# Supplementary Note: Substitutions in a Helical Minibinder against a DsrE Family Protein from Nitrospirota bacterium

Target, DsrE family protein: MAAYLILISSAPDTKNFNRVFYTAGSLREDKNDVSLFFIQDGVRAAIDSDWPTKRELDKLINSGVKCYALDEDLRLRGFEKSILLSEIIPAGYNELVELMAAEGVSTLGAF

Starting minibinder: SRRRRIRALSRLAYLLFENVDDEEQARESFGTVVRAMRALGIANKYIDRLARLFAKFLASGISEESKERFLEDLEELFDEILEDEEEIDV

Predicted complex (target, then binder):
């Protein structure tokens, strides 16, 4: 069992974004700890909107995957906290770096 | 520790730039790294150096060769940051 942090910079329903479901799902099947951290355009997954594969993200969250979104990227795109999904943890650059630096964590990029 | 955070920031930068395909991605990734450096309190002289390295990278055009050179320069920059941070504790 290991711990993984997956960084996602692509918007929801792009190929690179959707590949995360396979990677994170596979890691969860092997009983690994998995966290997703949305940055750049990936933060669009953290707002309260309907997009075709959101069900797959919900499945991952229900399986125990923690989801973060970079708060600065939300602000840069004009997204208010009030539209943030309750399951998503807003986090800053210091929190991102702390998650990446944590002992035993492997960071992967889904760009 | 601060040392581990700087190493993590270096890894973030490497991951972002290793995967860029065009100027738009490169510029967004540059912005992400600069803002992360500021958030961690990295001295402006190093941010200025990163900006000059990035300008050189863009001027070369984005290719596997120019990315490799930029990634090498980036690694050297973060190594120097780590060395200088260690000397501050003297």
């Amino acid at each position: 069992m290991a711990a993984y942090l997956i960084l996602i910079s692509s918007a929801p329903d792009t190929k690179n974004f959707n590949r995360v479901f396979y990677t994170a799902g596979s890691l969860r099947e092997d009983k690994n700890d998995v966290s997703l951290f949305f940055i750049q355009d990936g933060v669009r997954a953290a707002i309260d909107s309907d997009w075709p594969t959101k069900r797959e993200l919900d499945k991952l969250i229900n399986s125990g995957v923690k989801c973060y979104a970079l708060d600065e990227d939300l602000r840069l795109r004009g997204f208010e906290k009030s539209i943030l999904l309750s399951e998503i943890i807003p986090a800053g650059y210091n929190e991102l770096v702390e998650l990446m630096a944590a002992e035993g964590v492997s960071t992967l990029g889904a760009f | 520790s601060r040392r581990r955070r700087i190493r993590a920031l270096s890894r973030l930068a490497y991951l972002l730039f290793e995967n860029v395909d065009d100027e738009e991605q490169a510029r967004e990734s540059f912005g992400t790294v600069v803002r992360a450096m500021r958030a961690l309190g990295i001295a402006n002289k190093y941010i200025d150096r990163l900006a000059r390295l990035f300008a050189k990278f863009l001027a070369s055009g984005i290719s596997e060769e120019s990315k490799e050179r930029f990634l090498e320069d980036l690694e050297e920059l973060f190594d120097e940051i780590l060395e200088d941070e260690e000397e501050i504790d003297v």

All structures and all effects on binding described here were computed by predictive models; none was measured.

## Tyrosine in place of Arg5 and leucine in place of Ala8

Both substitutions lay in binder helix 1. In the starting design, the first parent, Arg5 packed against target Val97 and Glu98 and formed a salt bridge with Glu98, while Ala8 packed against target Met100 and Ala101.

With both substitutions in the sequence, affinity was predicted to be much lower, and the parent was retained. Tyr5 kept its packing and hydrogen-bonded to target Glu98, and Leu8 gained contact with target Val97. Binder Leu16 and Asn19, however, lost target Phe111. The added bulk may have shifted the helix, but the pair cannot be separated.

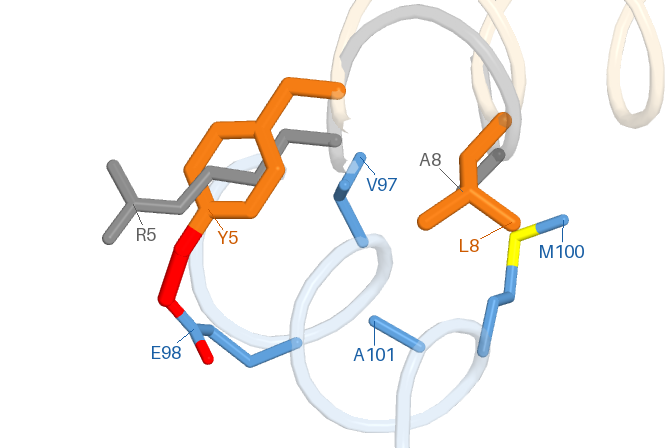
Close-up of tyrosine in place of Arg5 and leucine in place of Ala8, with the old side chains in gray, the new ones in orange and target Val97, Glu98, Met100 and Ala101 in blue. These views use one predicted model apiece and draw its polar contacts as dashes; the text goes by what most predictions agree on, which may be fewer bonds.

## Lysine in place of Arg11

Arg11, in helix 1 of the binder, packed against target Met100, and its side chain hydrogen-bonded to the backbone of target Thr107.

The mutant was predicted to bind the target about as strongly as the parent, which remained the reference. Lys11 kept the contact with target Met100 but lost the hydrogen bond to Thr107. That bond therefore seemed to contribute little, perhaps because the positive charge and the packing were both preserved.

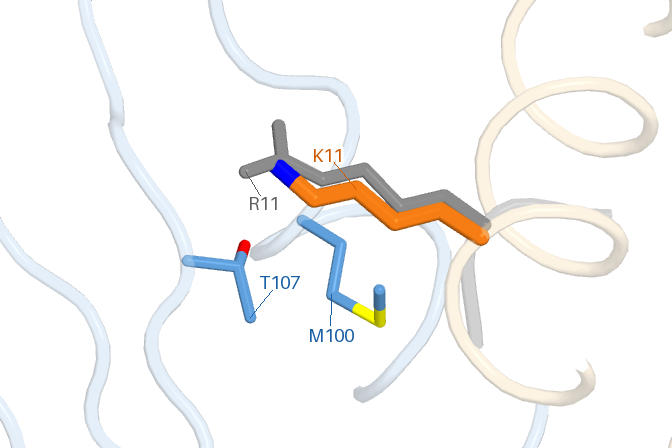
Close-up of lysine in place of Arg11, with target Met100 and Thr107.

## Leucine in place of Ala39

Ala39, in binder helix 2, packed its small side chain against target Tyr93.

For binding to the target, this substitution was predicted to be strongly detrimental, and it was not carried forward. Leu39 still packed against target Tyr93, but binder Arg35 lost its hydrogen bond to that same tyrosine. The larger side chain was probably too bulky for this spot.

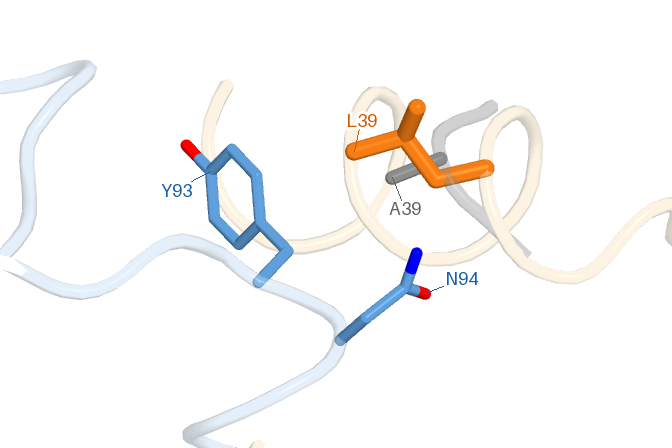
Close-up of leucine in place of Ala39, with target Tyr93 and Asn94.

## Histidine in place of Leu12

Leu12, in helix 1, packed against target Met100, a contact between two nonpolar side chains.

The complex was predicted to be much looser than the parent's, so the parent stood. His12 still reached target Met100, and binder Leu15 gained target Gly109, but binder Leu16 and Asn19 both lost target Phe111. A likely reason is that the more polar histidine suits this nonpolar contact less well than leucine.

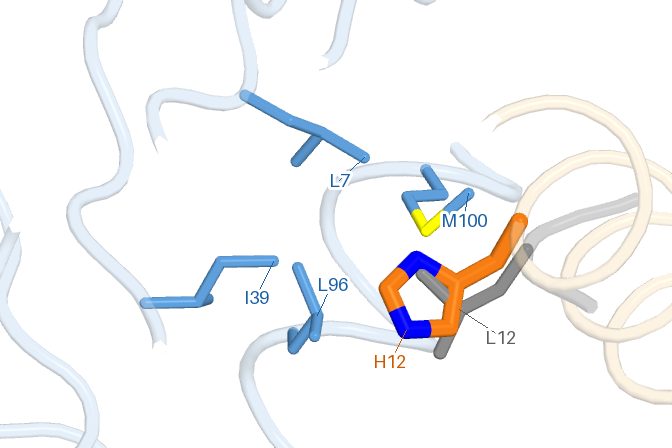
Close-up of histidine in place of Leu12, with target Leu7, Ile39, Leu96 and Met100.

## Aspartate in place of Leu16

Leu16, one turn further along helix 1, packed against the aromatic side chain of target Phe111.

This change was predicted to loosen the binder's grip on the target markedly, and it was set aside. Asp16 gave up target Phe111 and hydrogen-bonded to target Gln40 instead, while binder Leu15 gained target Gly109. The new polar contact evidently did not compensate, probably because a charged side chain is a poor replacement for a nonpolar one beside phenylalanine.

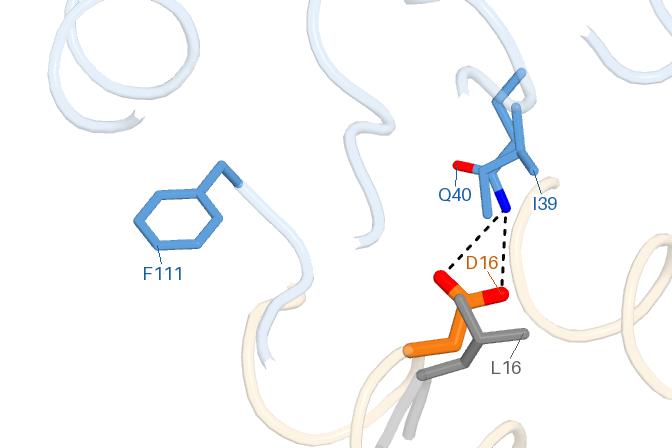
Close-up of aspartate in place of Leu16, with target Ile39, Gln40 and Phe111.

## Leucine in place of Asn19

Asn19, near the end of helix 1, also packed against target Phe111.

With leucine at this position, affinity was predicted to be essentially unchanged, and the parent was kept. Leu19 made only slight contact with target Ala110. Binder Leu16 lost target Phe111, while binder Leu15 gained target Gly109. These exchanges may have offset one another, though the contacts alone do not establish it.

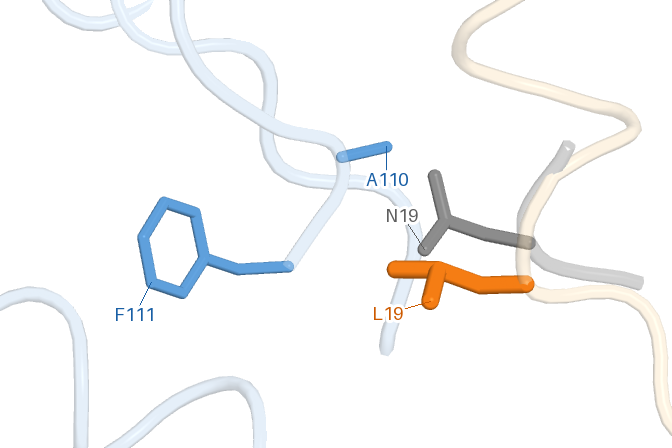
Close-up of leucine in place of Asn19, with target Ala110 and Phe111.

## Leucine in place of Arg3 and alanine in place of Asn19

Arg3, near the start of helix 1, had no lasting contact with the target. Asn19 packed against target Phe111, as before.

The double mutant was predicted to bind the target more strongly than the parent, and it became the new parent. Leu3 still made no lasting contact, whereas Ala19 remained packed against target Phe111. A small nonpolar side chain may suit that aromatic neighbor, but the two substitutions were not tested apart, and the contacts do not show which one mattered.

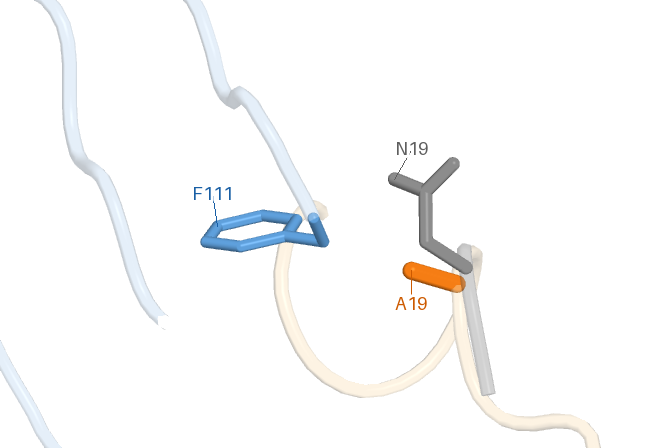
Close-up of alanine in place of Asn19, with target Phe111.

## Isoleucine in place of Arg35 and leucine in place of Ala36

In the new parent, Arg35 of helix 2 formed a salt bridge with target Asp73, packed against target Leu76 and Tyr93, and hydrogen-bonded to Tyr93. Its neighbor Ala36 packed against target Tyr93.

For target binding, the pair was predicted to be strongly detrimental, and neither substitution was retained. Ile35 kept only target Tyr93, and Leu36 touched target Tyr93 and Val97. Binder Leu15, Leu16 and Ala19 all lost target Phe111. Isoleucine cannot replace arginine's charge, which probably cost something, although the share due to Leu36 is unknown.

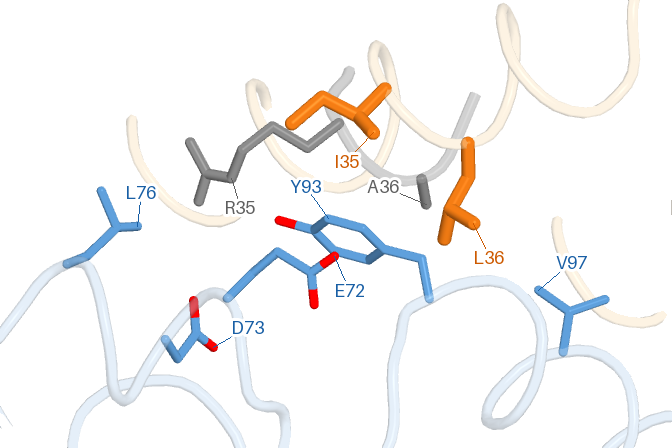
Close-up of isoleucine in place of Arg35 and leucine in place of Ala36, with target Glu72, Asp73, Leu76, Tyr93 and Val97.

## Leucine in place of Ala39, in the new parent

This substitution was now made alongside Leu3 and Ala19. In this parent, Ala39 packed against target Tyr93, and its backbone hydrogen-bonded to target Asn94.

The complex was again predicted to be much looser than the parent's, and the parent was unchanged. Leu39 kept target Tyr93 but lost the backbone hydrogen bond. Binder Arg35 lost its salt bridge with target Asp73 and its packing on Leu76, outweighing new contacts from binder Ser29 to target Gln40 and from binder Thr32 to Tyr93. Excess size at position 39 remained the likeliest explanation.

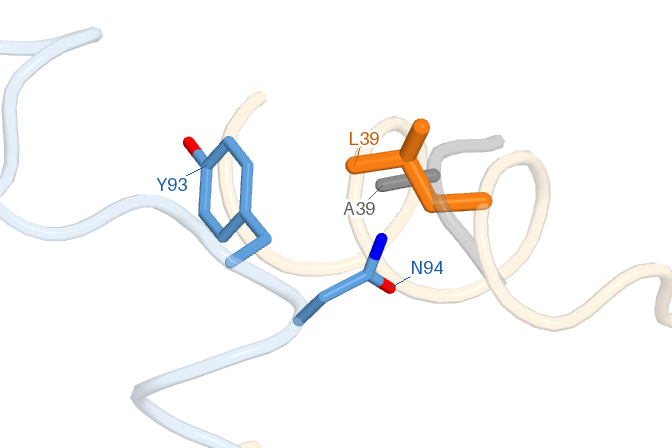
Close-up of leucine in place of Ala39 in the new parent, with target Tyr93 and Asn94.

## Isoleucine in place of Leu12 and leucine in place of Glu28

Leu12 packed against target Met100. Glu28, in helix 2, packed against target Gln40 and formed a salt bridge with target Arg77, but also sat near the like-charged target Asp73.

Together, these substitutions were predicted to loosen the binder's grip on the target severely, and the parent was retained. The model could not place the mutant reliably, so no new contacts can be described. Nor can the loss be assigned to either substitution.

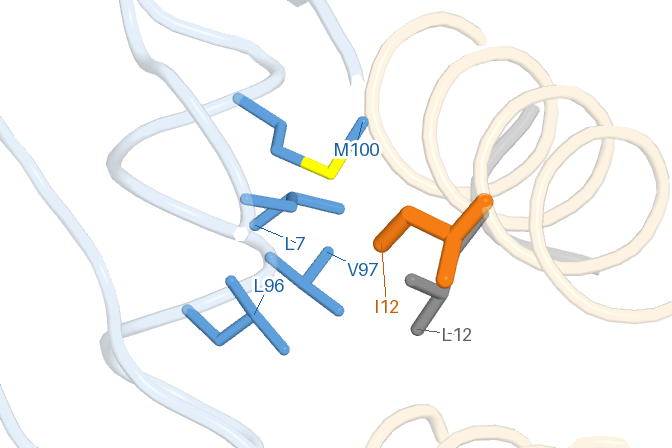
Close-up of isoleucine in place of Leu12, with target Leu7, Leu96, Val97 and Met100.

## Histidine in place of Arg5 and serine in place of Glu28

Arg5 packed against target Val97 and Glu98 and formed a salt bridge with Glu98. Glu28 packed against target Gln40 and paired with target Arg77, with target Asp73 nearby.

With both substitutions present, affinity was predicted to be about the same, and the parent remained in place. His5 kept target Val97 but lost Glu98. At position 28, the binder's backbone hydrogen-bonded to target Gln40, and the salt bridge with Arg77 was gone. Neither salt bridge therefore appeared essential, unless opposing effects canceled.

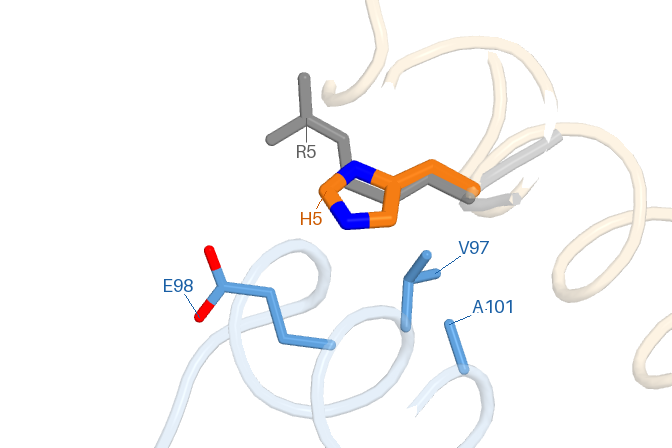
Close-up of histidine in place of Arg5, with target Val97, Glu98 and Ala101.

## Alanine in place of Leu15

Leu15, in the middle of helix 1, packed against target Thr107 and Phe111.

The mutant was predicted to bind the target far less strongly than the parent, and it was dropped. Ala15 made only marginal contact with target Gly109 and Ala110. The side chain of binder Arg11 exchanged its hydrogen bond to the backbone of target Thr107 for one to the backbone of Met100. The likely cause was the lost nonpolar bulk, which left target Phe111 without this partner.

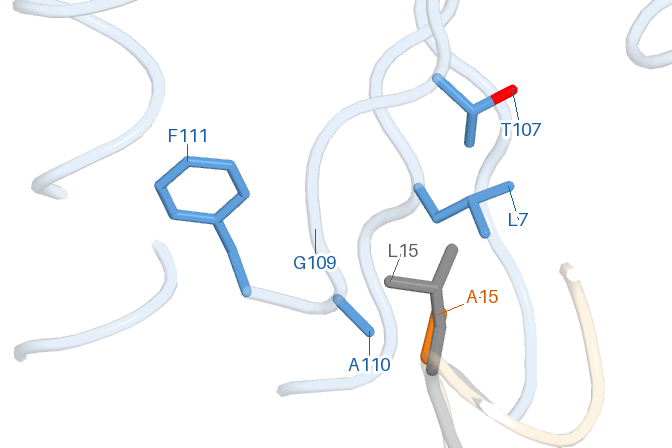
Close-up of alanine in place of Leu15, with target Leu7, Thr107, Gly109, Ala110 and Phe111.

## Isoleucine in place of Leu15 and isoleucine in place of Ala36

Leu15 packed against target Thr107 and Phe111, and Ala36 of helix 2 packed against target Tyr93.

For binding to the target, the pair was predicted to be strongly detrimental, so the parent stayed. Ile15 touched target Thr107, Gly109 and Ala110 but not Phe111, which binder Leu16 and Ala19 also lost. Ile36 kept target Tyr93, while binder Thr32 lost its hydrogen bond to target Gln40. Isoleucine's different shape at 15, its greater size at 36, or both may have been responsible.

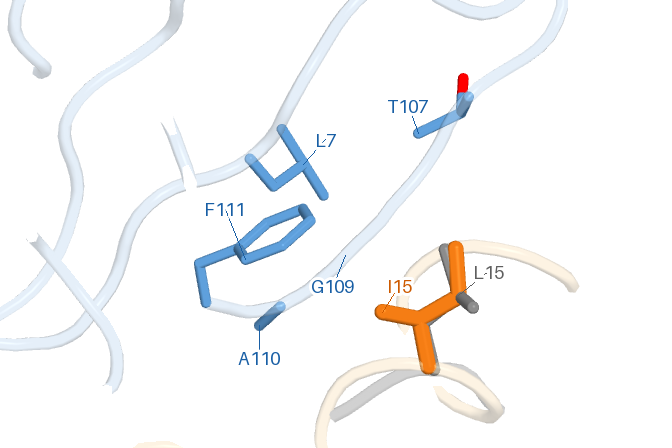
Close-up of isoleucine in place of Leu15, with target Leu7, Thr107, Gly109, Ala110 and Phe111.

## Asparagine in place of Ser29

Ser29, near the start of helix 2, only grazed target Gln40.

The complex was predicted to be tighter than the parent's, and this mutant became the new parent. Asn29 hydrogen-bonded to target Gln40, although binder Arg35 lost its hydrogen bond to target Tyr93. The longer, polar side chain of asparagine probably suits the polar glutamine better than serine does.

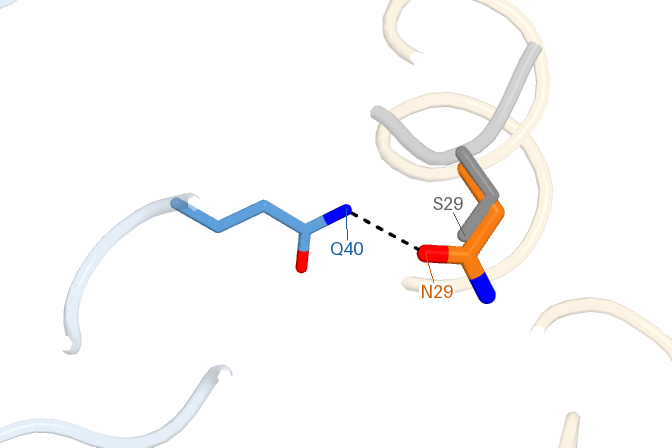
Close-up of asparagine in place of Ser29, with target Gln40.

## Leucine in place of Arg4 and asparagine in place of Arg11

Arg4, in helix 1, packed against target Ala101 and hydrogen-bonded through its side chain to that residue's backbone. Arg11 packed against target Met100 and hydrogen-bonded to the backbone of target Thr107.

The binder's grip on the target was predicted to stay much as it was, and the parent was kept. Leu4 scarcely met target Ala101, and Asn11 retained only Met100. Binder Ala8 gained target Ala101, and binder Arg35 regained its hydrogen bond to target Tyr93. These gains may have balanced the losses.

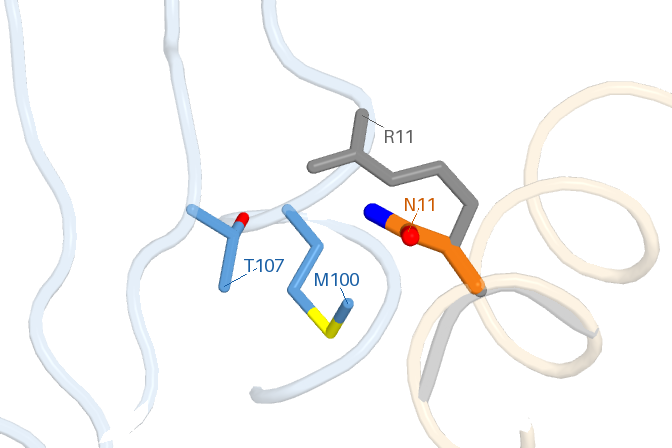
Close-up of asparagine in place of Arg11, with target Met100 and Thr107.

## Glutamine in place of Leu12

Leu12 still packed against target Met100 in this parent.

With glutamine in the sequence, affinity was predicted to be much lower, and the parent was not replaced. The modelled position of the mutant was too uncertain for its contacts to be read. A polar side chain in place of a nonpolar one is the probable cause, in keeping with the histidine result.

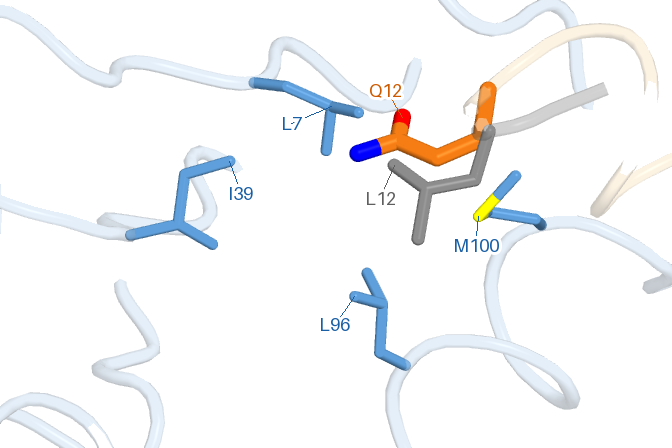
Close-up of glutamine in place of Leu12, with target Leu7, Ile39, Leu96 and Met100.

## Alanine in place of Glu28

Glu28 packed against target Gln40 and formed a salt bridge with target Arg77.

The mutant was predicted to bind the target about as strongly as the parent, which was left unaltered. Ala28 merely brushed target Gln40, and the salt bridge was lost. Here the substitution stood alone, so the charge pair with target Arg77 appeared to add little.

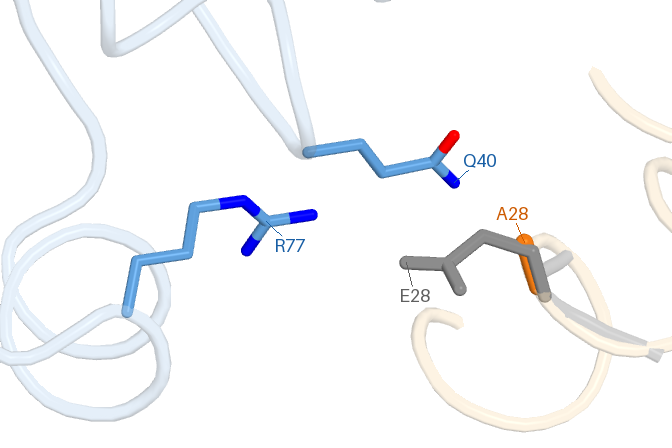
Close-up of alanine in place of Glu28, with target Gln40 and Arg77.

## The final design

The best design overall carried leucine in place of Arg3, alanine in place of Asn19 and asparagine in place of Ser29. It was predicted to bind better than the starting design.

Final minibinder: SRLRRIRALSRLAYLLFEAVDDEEQARENFGTVVRAMRALGIANKYIDRLARLFAKFLASGISEESKERFLEDLEELFDEILEDEEEIDV

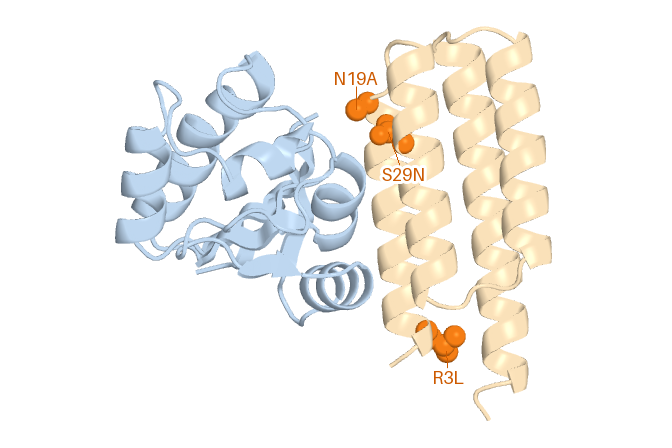
The whole final complex, with the target in pale blue, the binder in pale orange and the side chains that differ from the start shown as orange spheres.

## What this target wants from a binder

The predictions favored a nonpolar stripe along binder helix 1. Leucine was best at position 12, beside target Met100, and at positions 15 and 16, near target Phe111. Polar replacements at 12, a charge at 16 and shortening at 15 were each predicted to be costly. Isoleucine at 12 or 15 also fared badly, but only in combination with other changes. Alanine at 19 kept contact with target Phe111, though its benefit was not separated from that of Leu3.

On binder helix 2, the predictions favored a small residue at 39, against target Tyr93: leucine failed there in two parents. Alanine at 36 also looked preferable to larger residues, and arginine at 35 to isoleucine, but those tests were all paired. Asparagine at 29, facing target Gln40, was the one gain seen from a single substitution.

Positions 11 and 28 tolerated change, so their polar contacts seemed to matter less. Position 28 accepted alanine and, in a pair, serine; its leucine variant failed only alongside a change at 12. Position 5 tolerated histidine in a pair, while tyrosine there was tested only with a bulkier residue at 8. Overall, the predictions favor keeping the leucines of helix 1, keeping the surface facing target Tyr93 small, and adding polar contacts at the edge near target Gln40.